Interface chemistry of a nanobody designed against Entamoeba histolytica profilin-1

The starting design is a nanobody (VHH) modelled against the N-terminal helix of profilin-1, an actin-binding protein of Entamoeba histolytica.

Target sequence: MSWQSYVDSFLVGAGKGMGGAIIGLQGGVWAASANCTPSAQESVAIGTACASNIAGLQQTGVVIGGKKYMITRVDADEGTAMGKKGAEGISIYKTKQAVIIGYFSDASVSAGQNSDATYKCAKYLMDAGY

Starting design: QVQLVESGGGMVQPGGSLRLSCAASGFTLEDYLTSWVRRAPGKGPEWVSTIFPDFDETNYADSVKGRFTISRDNAKNTLYLQMNSLKPEDTALYYCAAILPPDETEHWGQGTQVTVSS

Predicted structure:
Amino acid sequence: MSWQSYVDSFLVGAGKGMGGAIIGLQGGVWAASANCTPSAQESVAIGTACASNIAGLQQTGVVIGGKKYMITRVDADEGTAMGKKGAEGISIYKTKQAVIIGYFSDASVSAGQNSDATYKCAKYLMDAGY
Amino acid sequence: QVQLVESGGGMVQPGGSLRLSCAASGFTLEDYLTSWVRRAPGKGPEWVSTIFPDFDETNYADSVKGRFTISRDNAKNTLYLQMNSLKPEDTALYYCAAILPPDETEHWGQGTQVTVSS
């Protein structure tokens, strides 16, 4: 199974300086770009929070690769969140079995553009039963 | 029996062009995410481009954006990669790849060699 193809196609390819990751709801990094690689421990924290109480991320933030992002938006009904660390940003989409994380760092990429790319990846996986 | 057969590779000078083809059988390309991936000597796989099943959307690696164009002929069940302004660093074995949900494995052909040199 090559989850890296989804990260490359939907996230890395969506814009300059973009990337992302796919992780399991109980943790585990299924795939990631170099610029957005959670540690195993970080993936457990993110996956379990998304599975149980995604709104709690606004209080804890999200740590990826040792970088802490402040979560500025959560939609618990949709299973989504958005966060920032300086000029860098992330979007999070929970699916039935996974968490899709989109990342951007380039000034030419908006949070909306990153969120759209993350959504497209998540929707493709949900339509395939994930 | 899913099969992917790449062709169209060859030797070309820097600045030249090639068009790669990938004939698919055993599944309908149009229904799945399909990609070109390349493997340069001594390196691991490098994603090049993807065409999506809906809306003919396409994405490209930064290194090829503006020079390469992915396309699909649904009637021939064939994926293409038009490569323009080729550089020596594009030298690689080029594969087409598909991920098919029932198997959830990435399927690859044997590849077609592209060599860009003076």
């Amino acid at each position: 199974m090559s989850w890296q193809s989804y990260v490359d196609s939907f996230l890395v390819g969506a814009g300059k300086g973009m990337g992302g990751a796919i992780i399991g709801l109980q943790g585990g990094v299924w795939a990631a770009s170099a610029n957005c690689t959670p540690s195993a421990q970080e993936s457990v924290a993110i996956g379990t929070a998304c599975a149980s109480n995604i709104a709690g991320l606004q209080q804890t933030g999200v740590v990826i690769g040792g970088k802490k992002y402040m979560i500025t938006r959560v939609d618990a009904d949709e299973g989504t969140a958005m966060g920032k660390k300086g000029a860098e940003g992330i979007s999070i989409y929970k699916t039935k079995q996974a968490v899709i994380i989109g990342y951007f760092s380039d000034a030419s990429v908006s949070a909306g553009q990153n969120s759209d790319a993350t959504y497209k990846c998540a929707k493709y996986l949900m339509d395939a039963g994930y | 029996q899913v099969q992917l057969v790449e062709s169209g590779g060859g030797m070309v000078q820097p600045g030249g062009s090639l068009r790669l083809s990938c004939a698919a059988s055993g599944f309908t390309l149009e229904d799945y995410l399909t990609s070109w991936v390349r493997r340069a000597p001594g390196k691991g796989p490098e994603w090049v481009s993807t065409i999506f099943p809906d809306f003919d959307e396409t994405n490209y690696a930064d290194s090829v954006k503006g020079r390469f164009t992915i396309s699909r002929d649904n009637a021939k069940n064939t994926l293409y990669l038009q490569m323009n302004s080729l550089k020596p660093e594009d030298t690689a074995l080029y594969y087409c790849a598909a991920i098919l949900p029932p198997d959830e494995t990435e399927h690859w052909g044997q590849g077609t060699q592209v060599t860009v040199s003076s």

Residues are numbered sequentially along each chain, not by an antibody scheme. Binder L33 in CDR1, F52 in CDR2 and I99 in CDR3 together cover target S5, Y6, S9 and F10, while framework W47 rests on target D8, S9 and G13. Binder T50 and N59 hydrogen-bond to target S9, and binder E106 to target S5. Beyond the helix, binder E57 forms a salt bridge with target K120, and binder E104 lies against target Y130.

All structures and effects on binding are computed, not measured, and reflect how a model judges each predicted interface. Each mutant is compared with the parent, the best design so far.

(1) With F52→W, P53→M, N59→S and E104→K, predicted binding is much weaker. In the parent, binder F52 and N59 fit against target S9, F10 and G13, whereas the mutant cannot be placed reliably. A larger ring and a shorter hydrogen-bonding side chain may spoil that fit, but no single edit can be blamed.

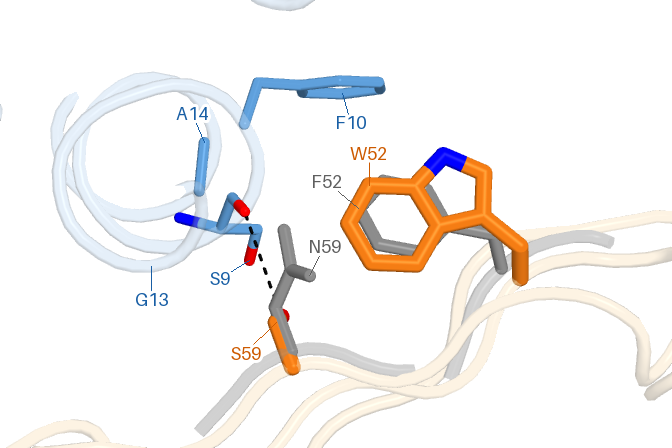
N59→S and F52→W are shown near target S9, F10 and G13, with old side chains gray, new ones orange and target residues blue. In every panel, a dashed line is a polar contact in that particular model; the text follows the consensus of the predictions, so the two can differ.

(2) The pair I99→W and E104→Y is computed to be strongly unfavorable. Aromatic rings replace the side chains that lay against target S5, Y6 and Y130, and no dependable pose emerges. Tryptophan may be too bulky for the space beside the helix.

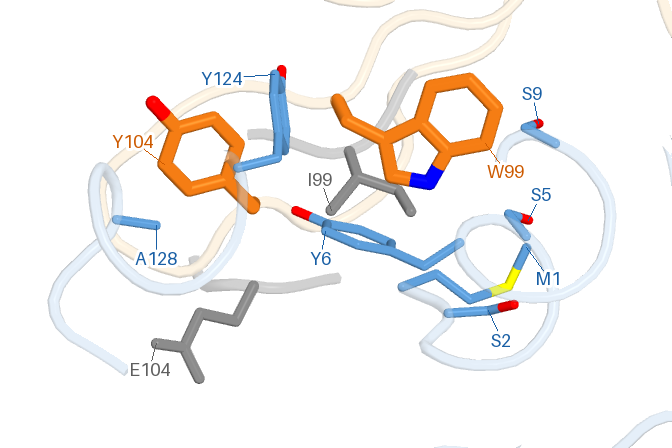
I99→W and E104→Y are shown with target S2, S5, Y6 and Y124.

(3) Combining E57→D with E104→K leaves predicted binding about the same, and the parent is retained. The salt bridge to target K120 and the packing of binder position 104 on target Y130 both disappear. New hydrogen bonds, from binder D103 to target Y130 and binder N59 to the backbone of target G13, may compensate.

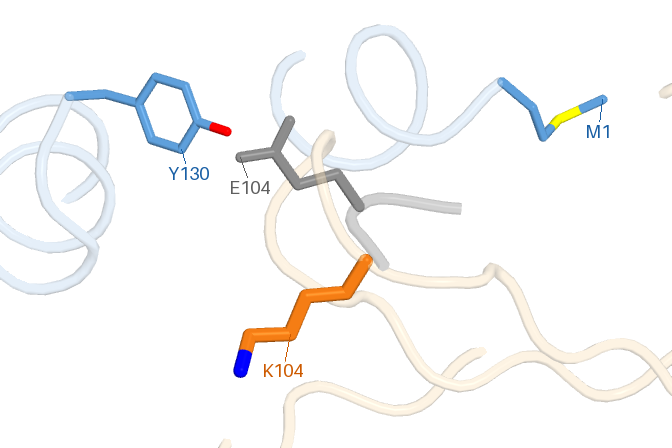
E104→K is shown with target M1 and Y130.

(4) When I99→M and E104→M are made together, predicted affinity falls. Methionine could in principle preserve the packing on target S5, Y6 and Y130, yet the pose is too uncertain to interpret. Hydrophobic character alone appears insufficient at these positions.

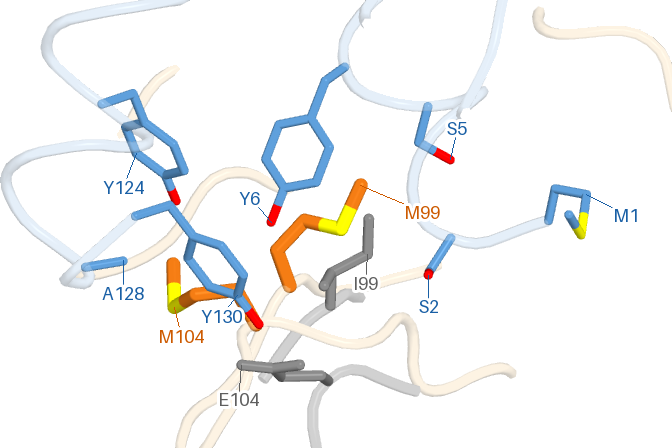
I99→M and E104→M appear with target S5, Y6, Y124 and Y130.

(5) With I99→N and P101→A, predicted binding is much stronger, and this mutant becomes the parent. Where isoleucine only packed, binder N99 hydrogen-bonds to target S5, Y6 and the backbone of S2 while still resting on Y6. Binder P102 gains contacts with target S2 and A128, and binder D103 bonds to target Y130, although binder E106 loses its bond to target S5. The amide plausibly suits these polar groups, and removing a proline may let CDR3 settle, but the two effects cannot be separated.

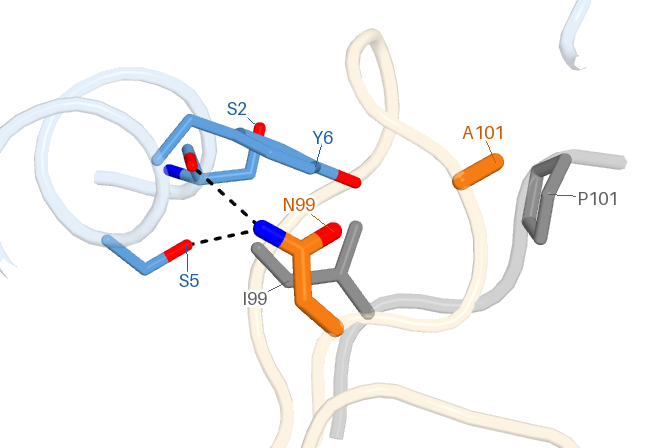
I99→N and P101→A are drawn with target S2, S5 and Y6.

(6) The set T34→M, L100→S, D103→E and E104→R is expected to help, and all four are carried forward. The new side chains make little contact: binder S100 and R104 only graze the target, M34 has no stable partner, and E103 gives up the aspartate's bond to target Y130. However, the backbone of binder A101 now hydrogen-bonds to target Y6 and Y124, while binder N99 loses its bonds to target S2 and Y6. The gain may therefore come from a reseated loop.

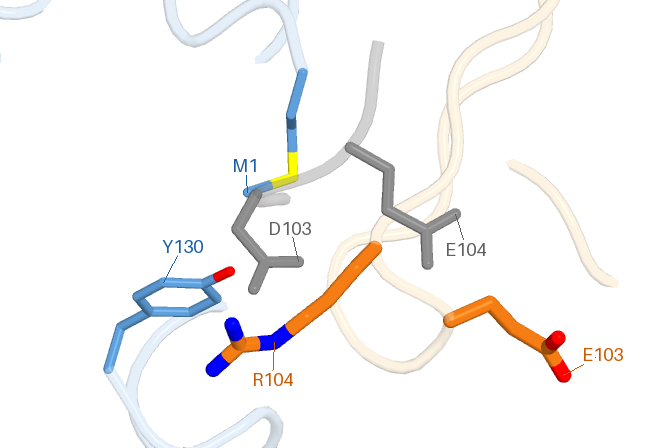
E104→R and D103→E are shown with target M1 and Y130, the old binder superposed on the new pose.

(7) The single edit F55→S raises predicted affinity and is kept. Neither side chain makes lasting contact with the target, and elsewhere binder L33 merely trades packing on target Y124 for target S9. The benefit belongs to this edit, but the contacts do not clearly explain it.

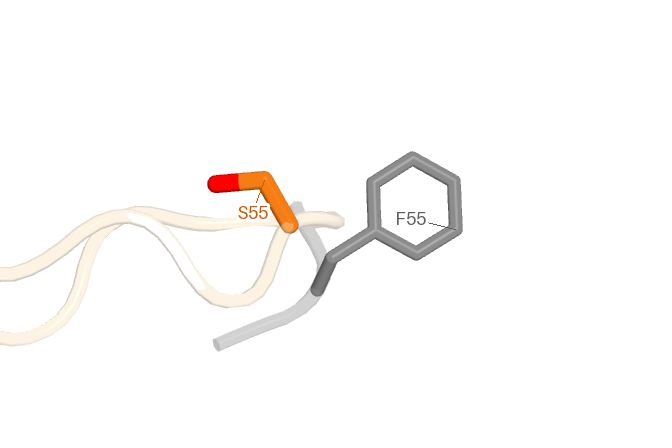
F55→S is shown with no target residue near enough to draw.

(8) Introducing R104→V and E106→V is expected to hurt greatly. In the current parent, binder R104 lies against and hydrogen-bonds to target Y130, while binder E106 contacts target M1 and bonds to the backbone of target S2. Valine offers neither the reach nor the polar groups, which may explain why the mutant has no trustworthy placement.

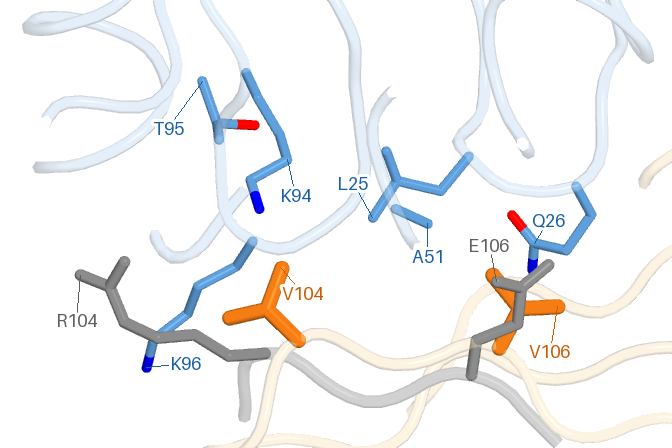
R104→V and E106→V are shown with target L25, Q26, K94 and K96, the old binder overlaid on the new pose.

(9) For S35→L with E57→V, predicted affinity falls sharply, and the pose becomes uncertain. Binder S35 just reaches target S9 in the parent, so leucine may crowd the helix. Valine also removes the charge that paired with target K120, although mutant 3 tolerates losing that salt bridge.

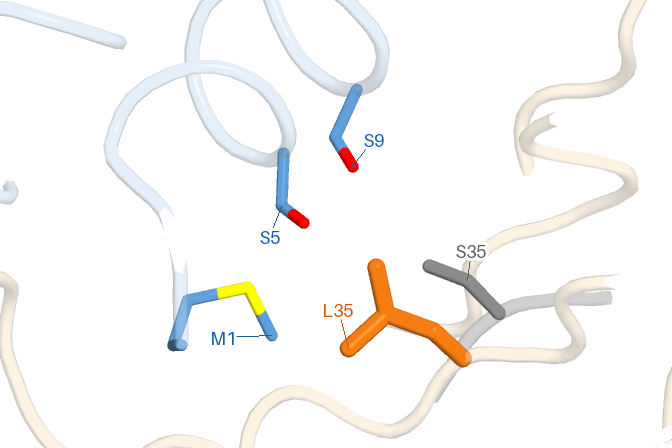
S35→L appears with target M1, S5 and S9.

(10) Together, D31→K, E57→D, N99→T and S100→N are computed to be highly unfavorable. Binder K31 makes no stable contact, and D57 keeps the salt bridge to target K120. Binder T99, however, only brushes target Y6, on which asparagine rested, and the backbone of binder A101 loses its bond to target Y124. A disturbed CDR3 is a plausible cause.

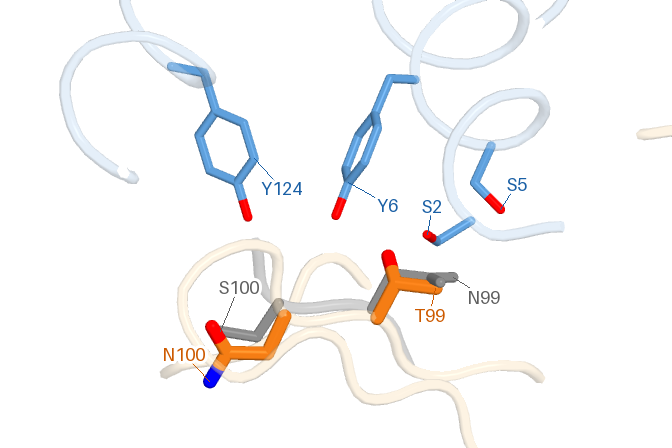
N99→T and S100→N are drawn with target S2, S5, Y6 and Y124.

(11) The mutant carrying L33→Q, S35→Q, N59→R and P102→H has weaker predicted binding. Both glutamines hydrogen-bond to target S9, and binder H102 keeps the proline's contacts, but the leucine's packing on target F10 is gone. Binder R59 forfeits the bond to the backbone of target S9 and puts a positive charge near target K120, whose salt bridge also disappears. The added hydrogen bonds apparently fail to offset lost packing and likely repulsion.

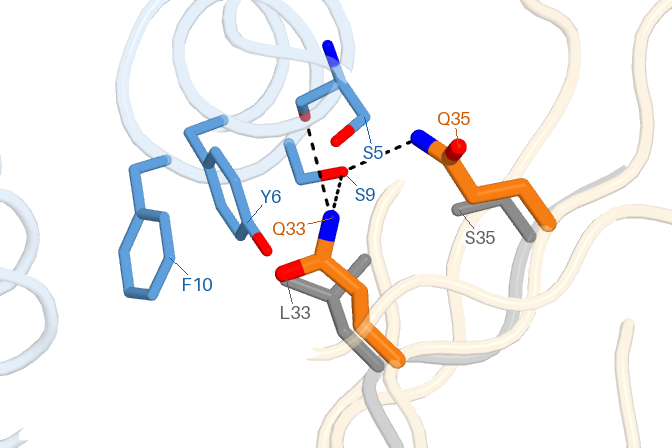
L33→Q and S35→Q are shown with target S5, Y6, S9 and F10.

(12) With L33→N, N59→L, N99→Q and A101→F, predicted binding is far weaker. These edits make the binder polar where it covered target Y6 and F10, nonpolar where it bonded to target S9, and bulkier beside target Y6 and Y124. Any of these could contribute, and the pose is too doubtful to distinguish them.

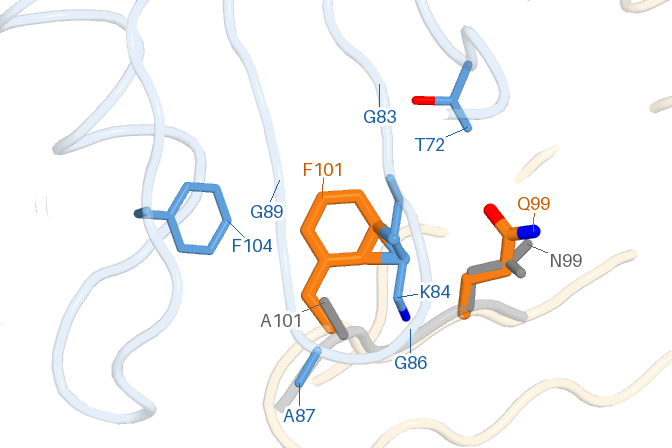
A101→F and N99→Q are shown with target T72, K84 and F104, the old binder superposed on the new pose.

(13) The pairing of E57→D and P102→K is computed to be favorable, giving a new parent. Binder D57 lacks the salt bridge to target K120, and binder K102 only skims target A128, where proline lay against both Y124 and A128. Binder A101 gains packing on target Y6. A more adaptable loop is one possible reason, but the contacts account poorly for the improvement.

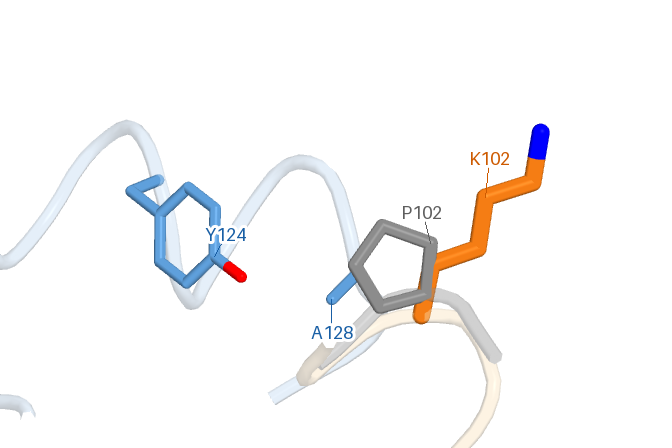
P102→K appears with target Y124 and A128.

(14) After N99→P and S100→N, predicted affinity falls. Binder P99 still sits against target Y6 and adds target S5, while binder N100 remains peripheral. Binder A101 gains a backbone bond to target Y130 but loses both its bond to and its packing on target Y124. As in mutant 10, loosening that attachment may be costly.

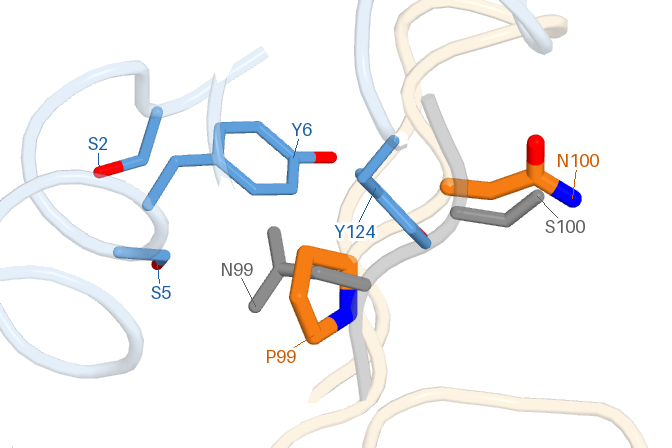
N99→P and S100→N are drawn with target S2, S5, Y6 and Y124.

The best design is mutant 13, which has a confidently modelled interface and much stronger predicted binding than the start. It carries T34→M, F55→S, E57→D, I99→N, L100→S, P101→A, P102→K, D103→E and E104→R.

Final design: QVQLVESGGGMVQPGGSLRLSCAASGFTLEDYLMSWVRRAPGKGPEWVSTIFPDSDDTNYADSVKGRFTISRDNAKNTLYLQMNSLKPEDTALYYCAANSAKERTEHWGQGTQVTVSS

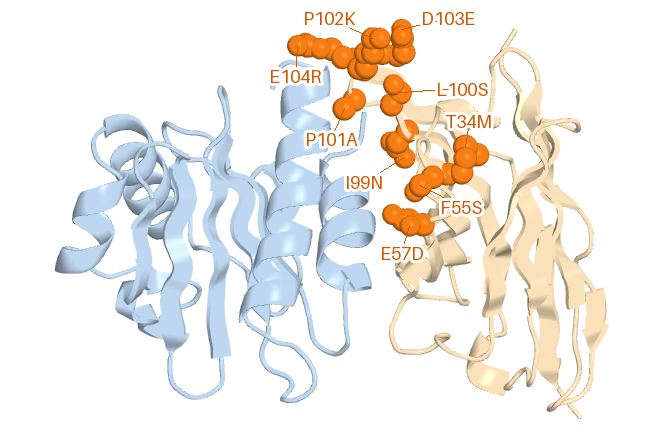
The whole final complex is shown with the target pale blue, the binder pale orange and side chains that differ from the start as orange spheres.

The predictions favor a binder that covers the target's N-terminal helix with hydrophobic side chains, as L33, W47 and F52 do, and offers target S9 neutral hydrogen-bonding partners such as T50 and N59. In CDR3 they favor asparagine at 99, against target Y6, and a small residue at 101 whose backbone can bond to target Y6 and Y124. Polar side chains suit the rim, with binder R104 at target Y130, binder E106 at target M1 and S2, and binder D62 at target K16 and G17. The salt bridge to target K120 appears dispensable.

Because most edits are made in groups, these preferences remain inferences. With that caution, the predictions argue against added bulk at binder positions 35, 99 and 101, polar replacements for L33, positive charge at 59, paired valines at 104 and 106, and loop edits that draw binder A101 away from target Y124.